User: The target is a stress-response A/B barrel domain-containing protein from Trichoderma.

Target sequence: MTQRVHRVTMFKLPKKEDQEKLLALYETVRDTSTKDGKPYILSMAVGACEPDQRSQGYDFAAKFEFASLEDMRYYDDECPAHQALKAAARSLDVGGLMTIYFKELLTGGI

Starting minibinder: SQEEINEAFMTALKNYFNRIKKQFRSILKSKASKKTIRKKLKNLRSSVARLIKFYERKLKKAEGKLKKFLKKLIKKDKKLYKDIEEAIEEYR

Modelled complex:
């Protein structure tokens, strides 16, 4: 029984241009990320949030899926593509950041 | 601006290349067995091969500064690929 690990990172980016830059940085992760010579991110969706008071000022989100906690922790700690994104993102004006991740307990949809 | 977005993209790719070069050097300096080093080098070679293919596809649609950048980067990655292959042979 293999549960995917889902990771959501949310950002507060006061400058709209920084949202566009961050999107381009995530594109590099899509194109370059590997573990042991192979792609390991099972799913990736990144985008600007639609306006909503419940979002509490978060306006950009990245949603990833991994095969395991080990792969998610590799993304956090070792993945050169992610490290390159973080280094390039230092120039962005990030007003807030929240990251959560979880193993699937229930899945569904059509 | 589009120019600033492209600069962010190119900066990240340059950072990635530098980190892959660091990984290569780190593998060569490791105290792991010859077998383990060879396996890690083969894995890195696969990553670089995939990268070259992705950059060649992006190059086909690229113009201006981005096109020149990708041409340079592909050349550097091909040299790195060759260097990794030479190292694999030394650890056979």
């Amino acid at each position: 029984m293999t549960q995917r690990v889902h990771r959501v990172t949310m950002f507060k980016l006061p400058k709209k241009e920084d949202q566009e830059k961050l999107l381009a940085l995530y594109e590099t992760v899509r194109d370059t990320s590997t573990k042991d010579g192979k792609p390991y991110i099972l799913s990736m969706a990144v985008g600007a949030c639609e306006p909503d008071q419940r979002s509490q000022g978060y306006d950009f989100a990245a949603k990833f899926e991994f095969a395991s906690l080990e792969d998610m922790r590799y993304y956090d700690d070792e993945c050169p593509a992610h490290q390159a994104l973080k280094a390039a993102a230092r120039s962005l004006d990030v007003g807030g950041l929240m990251t959560i991740y979880f193993k699937e307990l229930l899945t569904g949809g059509i | 601006s589009q120019e600033e977005i492209n600069e962010a993209f190119m900066t990240a790719l340059k950072n990635y290349f530098n980190r892959i070069k660091k990984q290569f050097r780190s593998i060569l300096k490791s105290k792991a067995s010859k077998k383990t080093i060879r396996k890690k080098l083969k894995n890195l070679r696969s990553s670089v091969a995939r990268l070259i293919k992705f950059y060649e596809r992006k190059l086909k649609k690229a113009e201006g500064k981005l096109k020149k950048f990708l041409k340079k980067l592909i050349k550097k990655d091909k040299k790195l690929y060759k260097d990794i292959e030479e190292a694999i042979e030394e650890y056979r």

Model: All structures and outcomes here are computed predictions, untested by experiment.

User: Round one changes the binder's asparagine 15 to tyrosine, arginine 50 to glutamate and phenylalanine 54 to leucine. Asn15 touches target Ala84 and Ala87, Arg50 target Pro39, and Phe54 target Asp31. What happens?

Model: Predicted affinity is far lower. Tyr15 adds target Gln83 and Leu54 keeps Asp31, but Glu50 has no stable partner, and binder Ser1 and Ser46 lose their contacts. No single swap can be blamed.

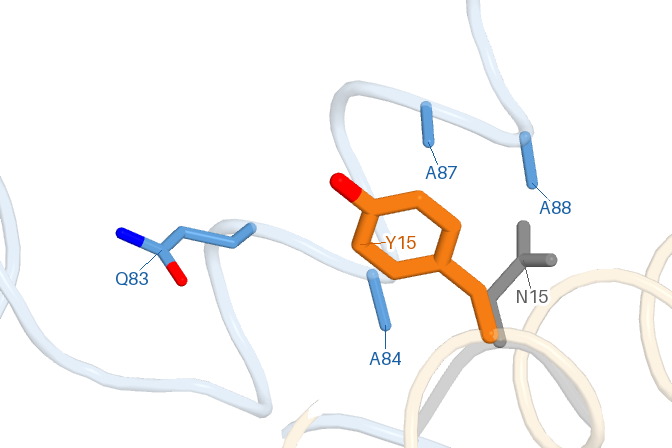
Asparagine 15 to tyrosine near target Gln83, Ala84, Ala87 and Ala88, with the old side chain gray, the new orange and the target blue. The close-ups each come from a single predicted structure, whose polar contacts are dashed; the description keeps to bonds found in a majority of the models.

User: What about alanine 12 to leucine, arginine 19 to threonine and serine 47 to leucine? Ala12 grazes target Leu25, Ala84 and Ala88, Arg19 rests on target Pro80 and Gln83, and Ser47 hydrogen-bonds to target Thr34.

Model: Predicted binding is essentially unchanged. Leu12 nestles among target Leu25, Thr28, Ala84 and Leu85, Thr19 keeps both partners, and Leu47 trades its hydrogen bond for target Pro80. Gains and losses may cancel, so the starting design remains the current lead.

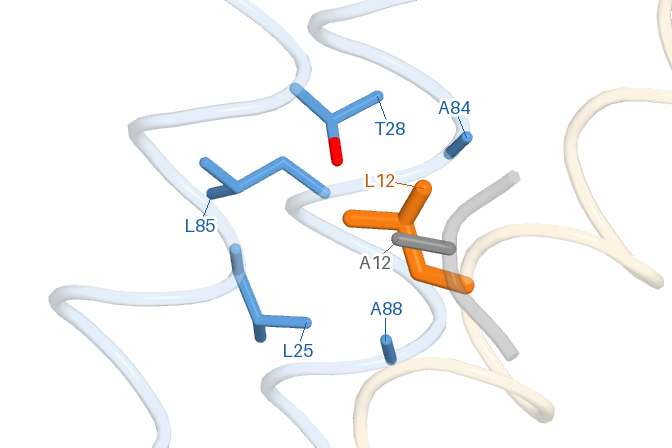
Alanine 12 to leucine, with target Leu25, Thr28, Ala84, Leu85 and Ala88.

User: And phenylalanine 54 to lysine alone? The ring, on binder helix 2, lies against target Asp31.

Model: This is predicted to impair binding severely, and no reliable complex emerges. Lysine could pair with aspartate, but the ring's broad surface probably matters more.

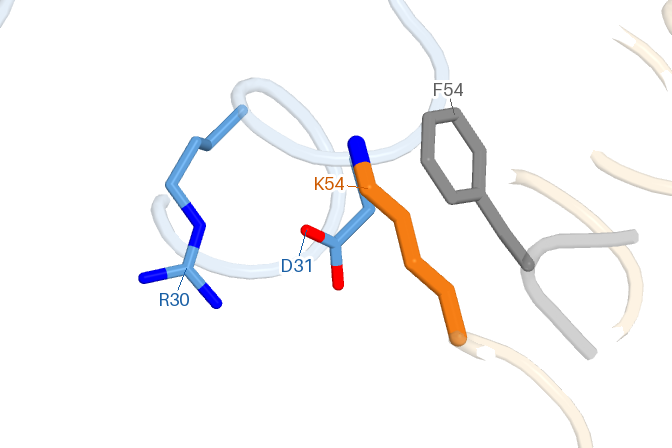
Phenylalanine 54 to lysine, with target Arg30 and Asp31.

User: Nearby, Leu51 touches target Thr32. How does leucine 51 to lysine fare?

Model: Predicted binding is greatly reduced, and the binder's placement becomes uncertain. Burying a charge at this nonpolar contact is probably costly.

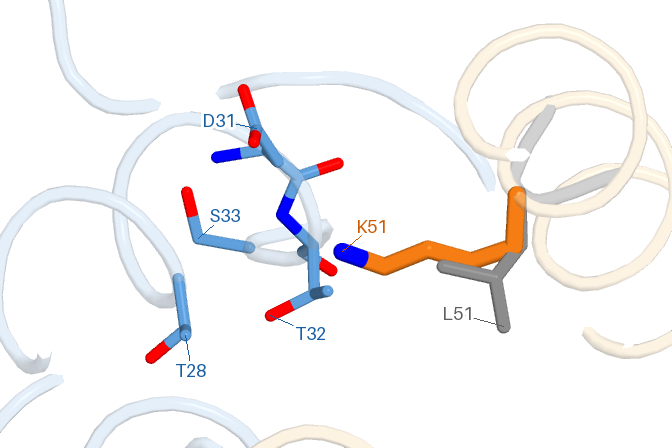
Leucine 51 to lysine, laid onto the earlier pose, with target Thr28, Asp31, Thr32 and Ser33.

User: Next is glutamine 23 to arginine, on binder helix 1. Gln23 only brushes target Glu78 and Pro80.

Model: Predicted affinity is much lower. Arg23 touches Pro80 and hydrogen-bonds to target Tyr74 and the Glu78 backbone, so the contacts don't explain the loss.

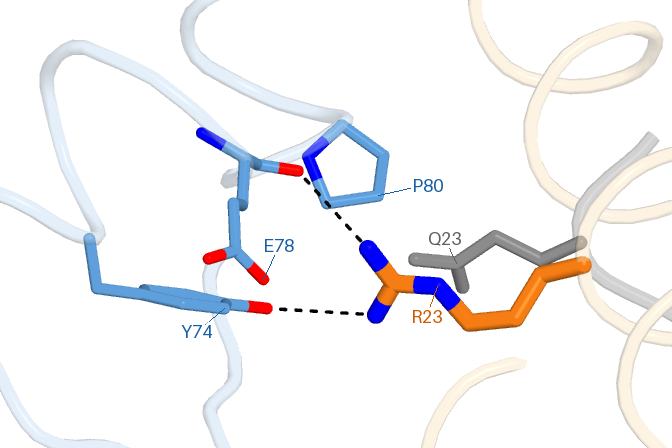
Glutamine 23 to arginine, with target Tyr74, Glu78 and Pro80.

User: Ala8 sits against target Lys21. What does alanine 8 to arginine do?

Model: It is predicted to impair binding. Arg8 keeps Lys21 and hydrogen-bonds to target Ser91, but a bulky positive group beside lysine may cost more than that bond returns.

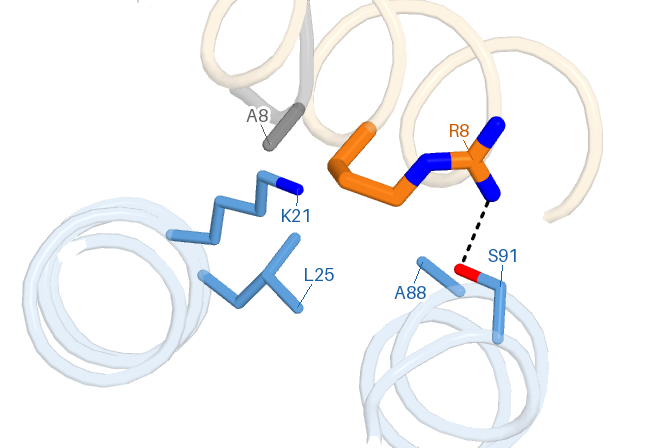
Alanine 8 to arginine, with target Lys21, Leu25, Ala88 and Ser91.

User: Tyr16 hydrogen-bonds to the backbone of target Thr32 and contacts Thr32, Pro80, Ala81 and Ala84. What about tyrosine 16 to phenylalanine?

Model: Predicted binding is sharply reduced. The binder docks differently, putting Phe16 against target Lys21, Ala24, Leu25 and Ala88. The hydroxyl may help hold a ring in the original site.

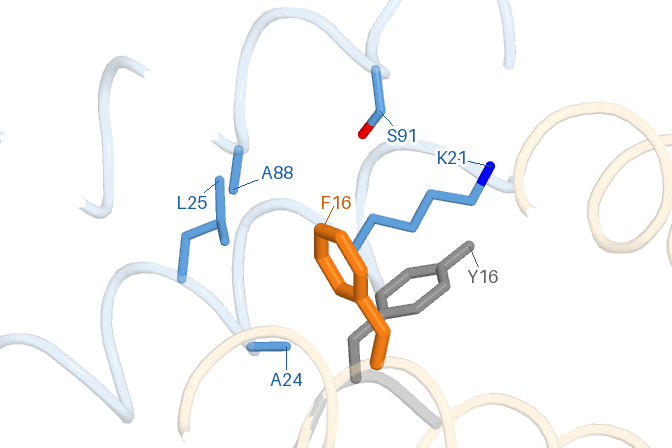
Tyrosine 16 to phenylalanine, the old binder laid onto the new pose, with target Lys21, Ala24, Leu25, Ala88 and Ser91.

User: And tyrosine 16 to methionine, from those same tyrosine contacts?

Model: Predicted affinity stays about level, and the swap isn't kept. Met16 touches target Thr32, Pro80 and Ala81, so the hydrogen bond is dispensable. A flexible nonpolar chain perhaps adapts where a bare ring cannot.

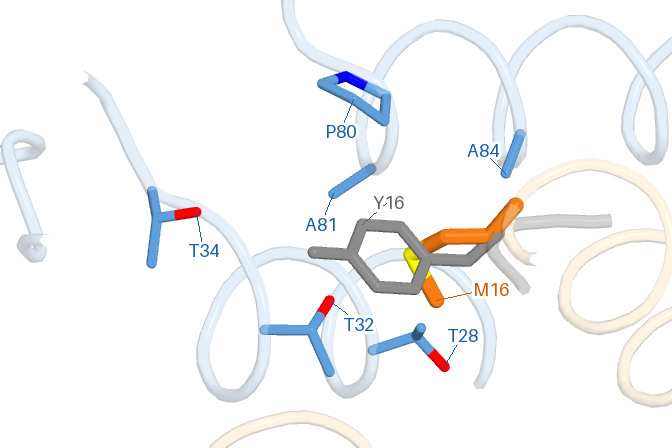
Tyrosine 16 to methionine, with target Thr28, Thr32, Thr34, Pro80, Ala81 and Ala84.

User: How about tyrosine 16 to lysine in that site?

Model: It is far inferior by the score, with no dependable docking. Lysine is flexible too, but its charge probably suits this largely nonpolar patch poorly.

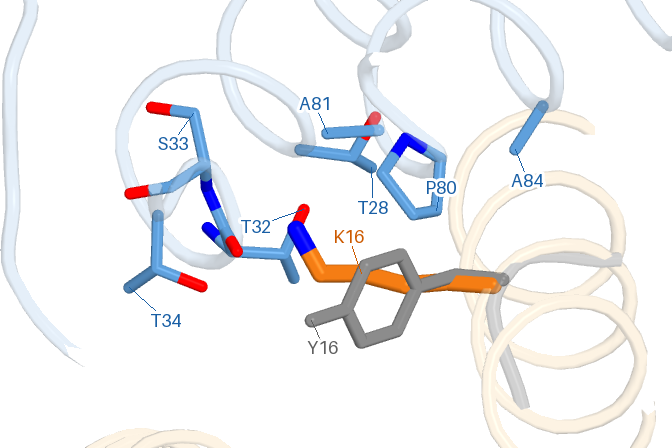
Tyrosine 16 to lysine, laid onto the earlier pose, with target Thr28, Thr32, Ser33, Thr34, Pro80, Ala81 and Ala84.

User: Binder Glu4 presses against target Glu17, which is also negative. What comes of glutamate 4 to alanine?

Model: Predicted binding is improved, making this the current lead. Ala4 just skims target Glu17 and Lys21, while binder Arg50 gains target Thr32. Relief from crowding or repulsion could be responsible.

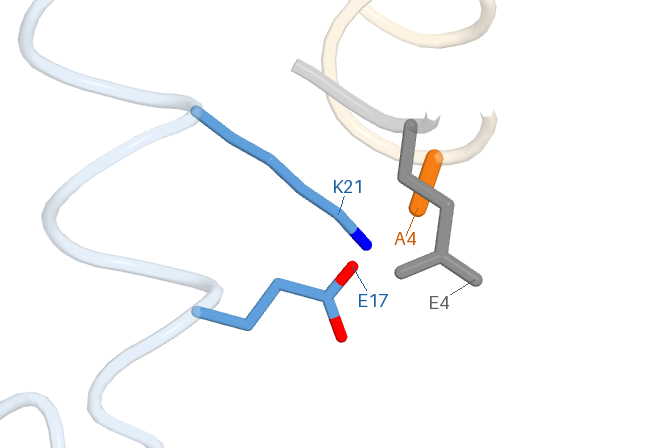
Glutamate 4 to alanine, with target Glu17 and Lys21.

User: From that light contact, what does alanine 4 to aspartate do?

Model: Predicted binding is practically unchanged, and alanine stays. Asp4 restores a negative charge near target Glu17 without pressing against it, suggesting that glutamate's reach mattered more than charge alone.

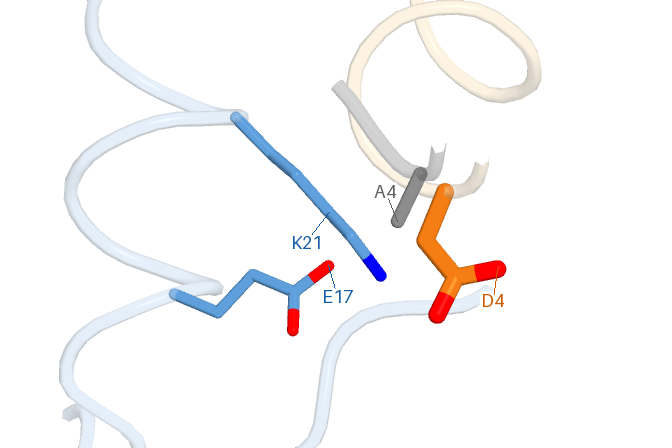
Alanine 4 to aspartate, with target Glu17 and Lys21.

User: Now take isoleucine 5 to valine, alanine 8 to valine and arginine 19 to isoleucine. Ile5 touches target Glu20, Ala8 target Lys21, and Arg19 target Pro80 and Gln83.

Model: Predicted affinity is higher, and all three join the current lead. Val5 adds target Lys21, Val8 adds target Leu25, and Ile19 keeps both partners, though binder Thr11 and Asn15 loosen their contacts. Compact nonpolar side chains may fit these surfaces better, but the credit can't be divided.

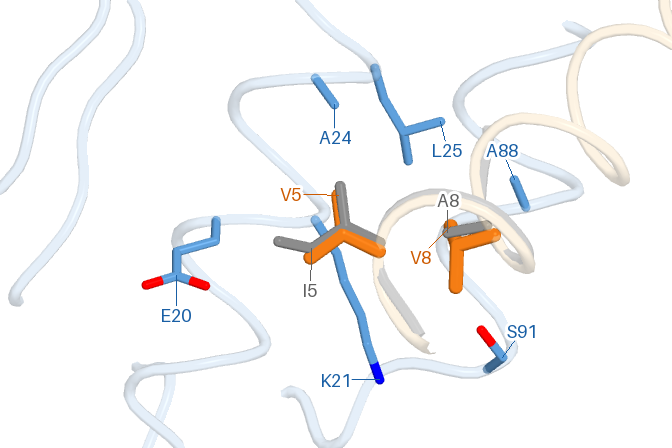
Isoleucine 5 to valine and alanine 8 to valine, with target Glu20, Lys21, Ala24, Leu25, Ala88 and Ser91.

User: What of serine 1 to arginine, isoleucine 19 to glutamine and asparagine 43 to tyrosine? Ser1's backbone hydrogen-bonds to target Glu17, Ile19 covers target Pro80 and Gln83, and Asn43 meets target Asp36.

Model: Together they are predicted to impair binding, so none is kept. Arg1 forms a salt bridge with Glu17, while Gln19 and Tyr43 retain the old partners. Losing nonpolar cover on Pro80 might hurt, but the cause isn't isolated.

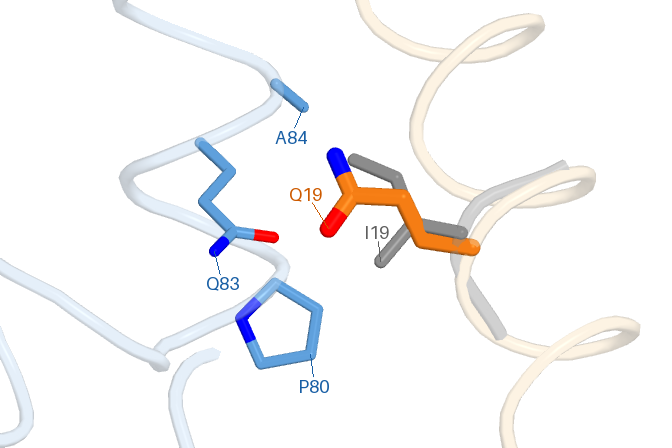
Isoleucine 19 to glutamine, with target Pro80, Gln83 and Ala84.

User: Ser46 lies against Gly37 in a target loop. What about serine 46 to alanine?

Model: Predicted affinity hardly moves, and serine stays. Ala46 makes the same contact, so the hydroxyl seems to add little.

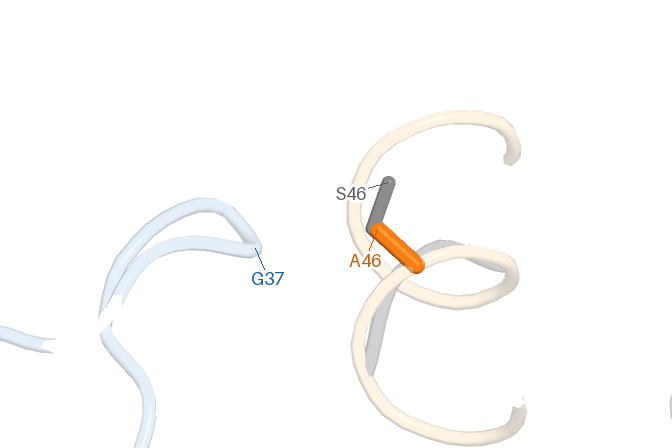
Serine 46 to alanine, with target Gly37.

User: And valine 5 to tyrosine, where the valine meets target Glu20 and Lys21?

Model: Predicted binding is reduced, so valine remains. Tyr5 keeps both and reaches target Ala24, but the ring may be too bulky for a snug fit.

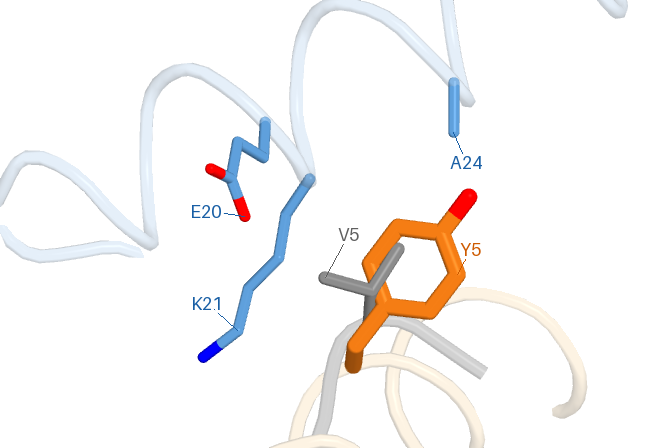
Valine 5 to tyrosine, with target Glu20, Lys21 and Ala24.

User: Asn15 now only grazes target Ala87. How does asparagine 15 to alanine do?

Model: Predicted binding is improved, and the swap is kept. Ala15 lightly touches target Ala84 and Ala87, and binder Thr11 regains target Ala88. Alanine favors helices and may sit more comfortably opposite this nonpolar face.

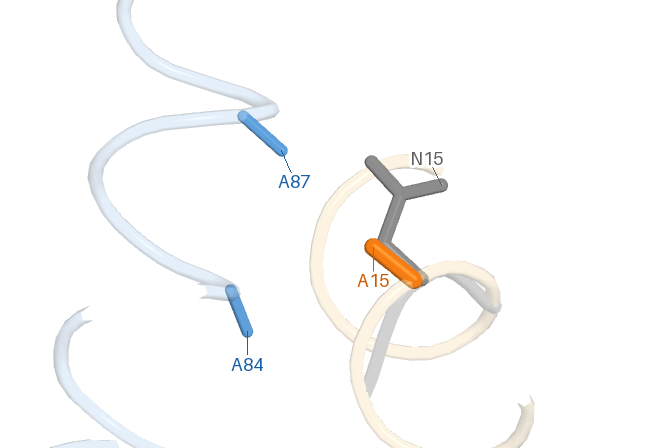
Asparagine 15 to alanine, with target Ala84 and Ala87.

User: Which design is best overall?

Model: That one, carrying Ala4, Val5, Val8, Ala15 and Ile19. Its predicted affinity is far higher than the starting design's, and its interface is confidently modelled.

Final sequence: SQEAVNEVFMTALKAYFNIIKKQFRSILKSKASKKTIRKKLKNLRSSVARLIKFYERKLKKAEGKLKKFLKKLIKKDKKLYKDIEEAIEEYR

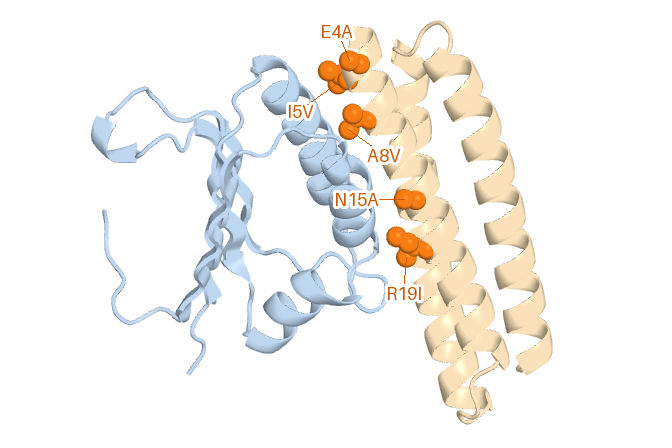
The whole final complex, with the target pale blue, the binder pale orange and changed side chains as orange spheres.

User: So what does this target want from a binder?

Model: The predictions favor uncharged packing around target Thr32 and Pro80. Binder position 16 takes tyrosine or methionine, Leu51 and Phe54 cover Thr32, and Ile19 and Ile20 cover Pro80. Compact side chains are favored along helix 1: alanine at 4 and 15, and valines at 5 and 8 against target Glu20, Lys21 and Leu25, though the valines and Ile19 were only gained together. Polar links complete the modelled interface, joining binder Ser47, Arg57 and Lys58 to target Thr34, Asp31 and Glu27, respectively.

The predictions argue against lysine at binder positions 16, 51 or 54, phenylalanine at 16, arginine at 8 or 23, tyrosine at 5 and glutamate at 4. Extra contacts alone do not ensure better predicted binding.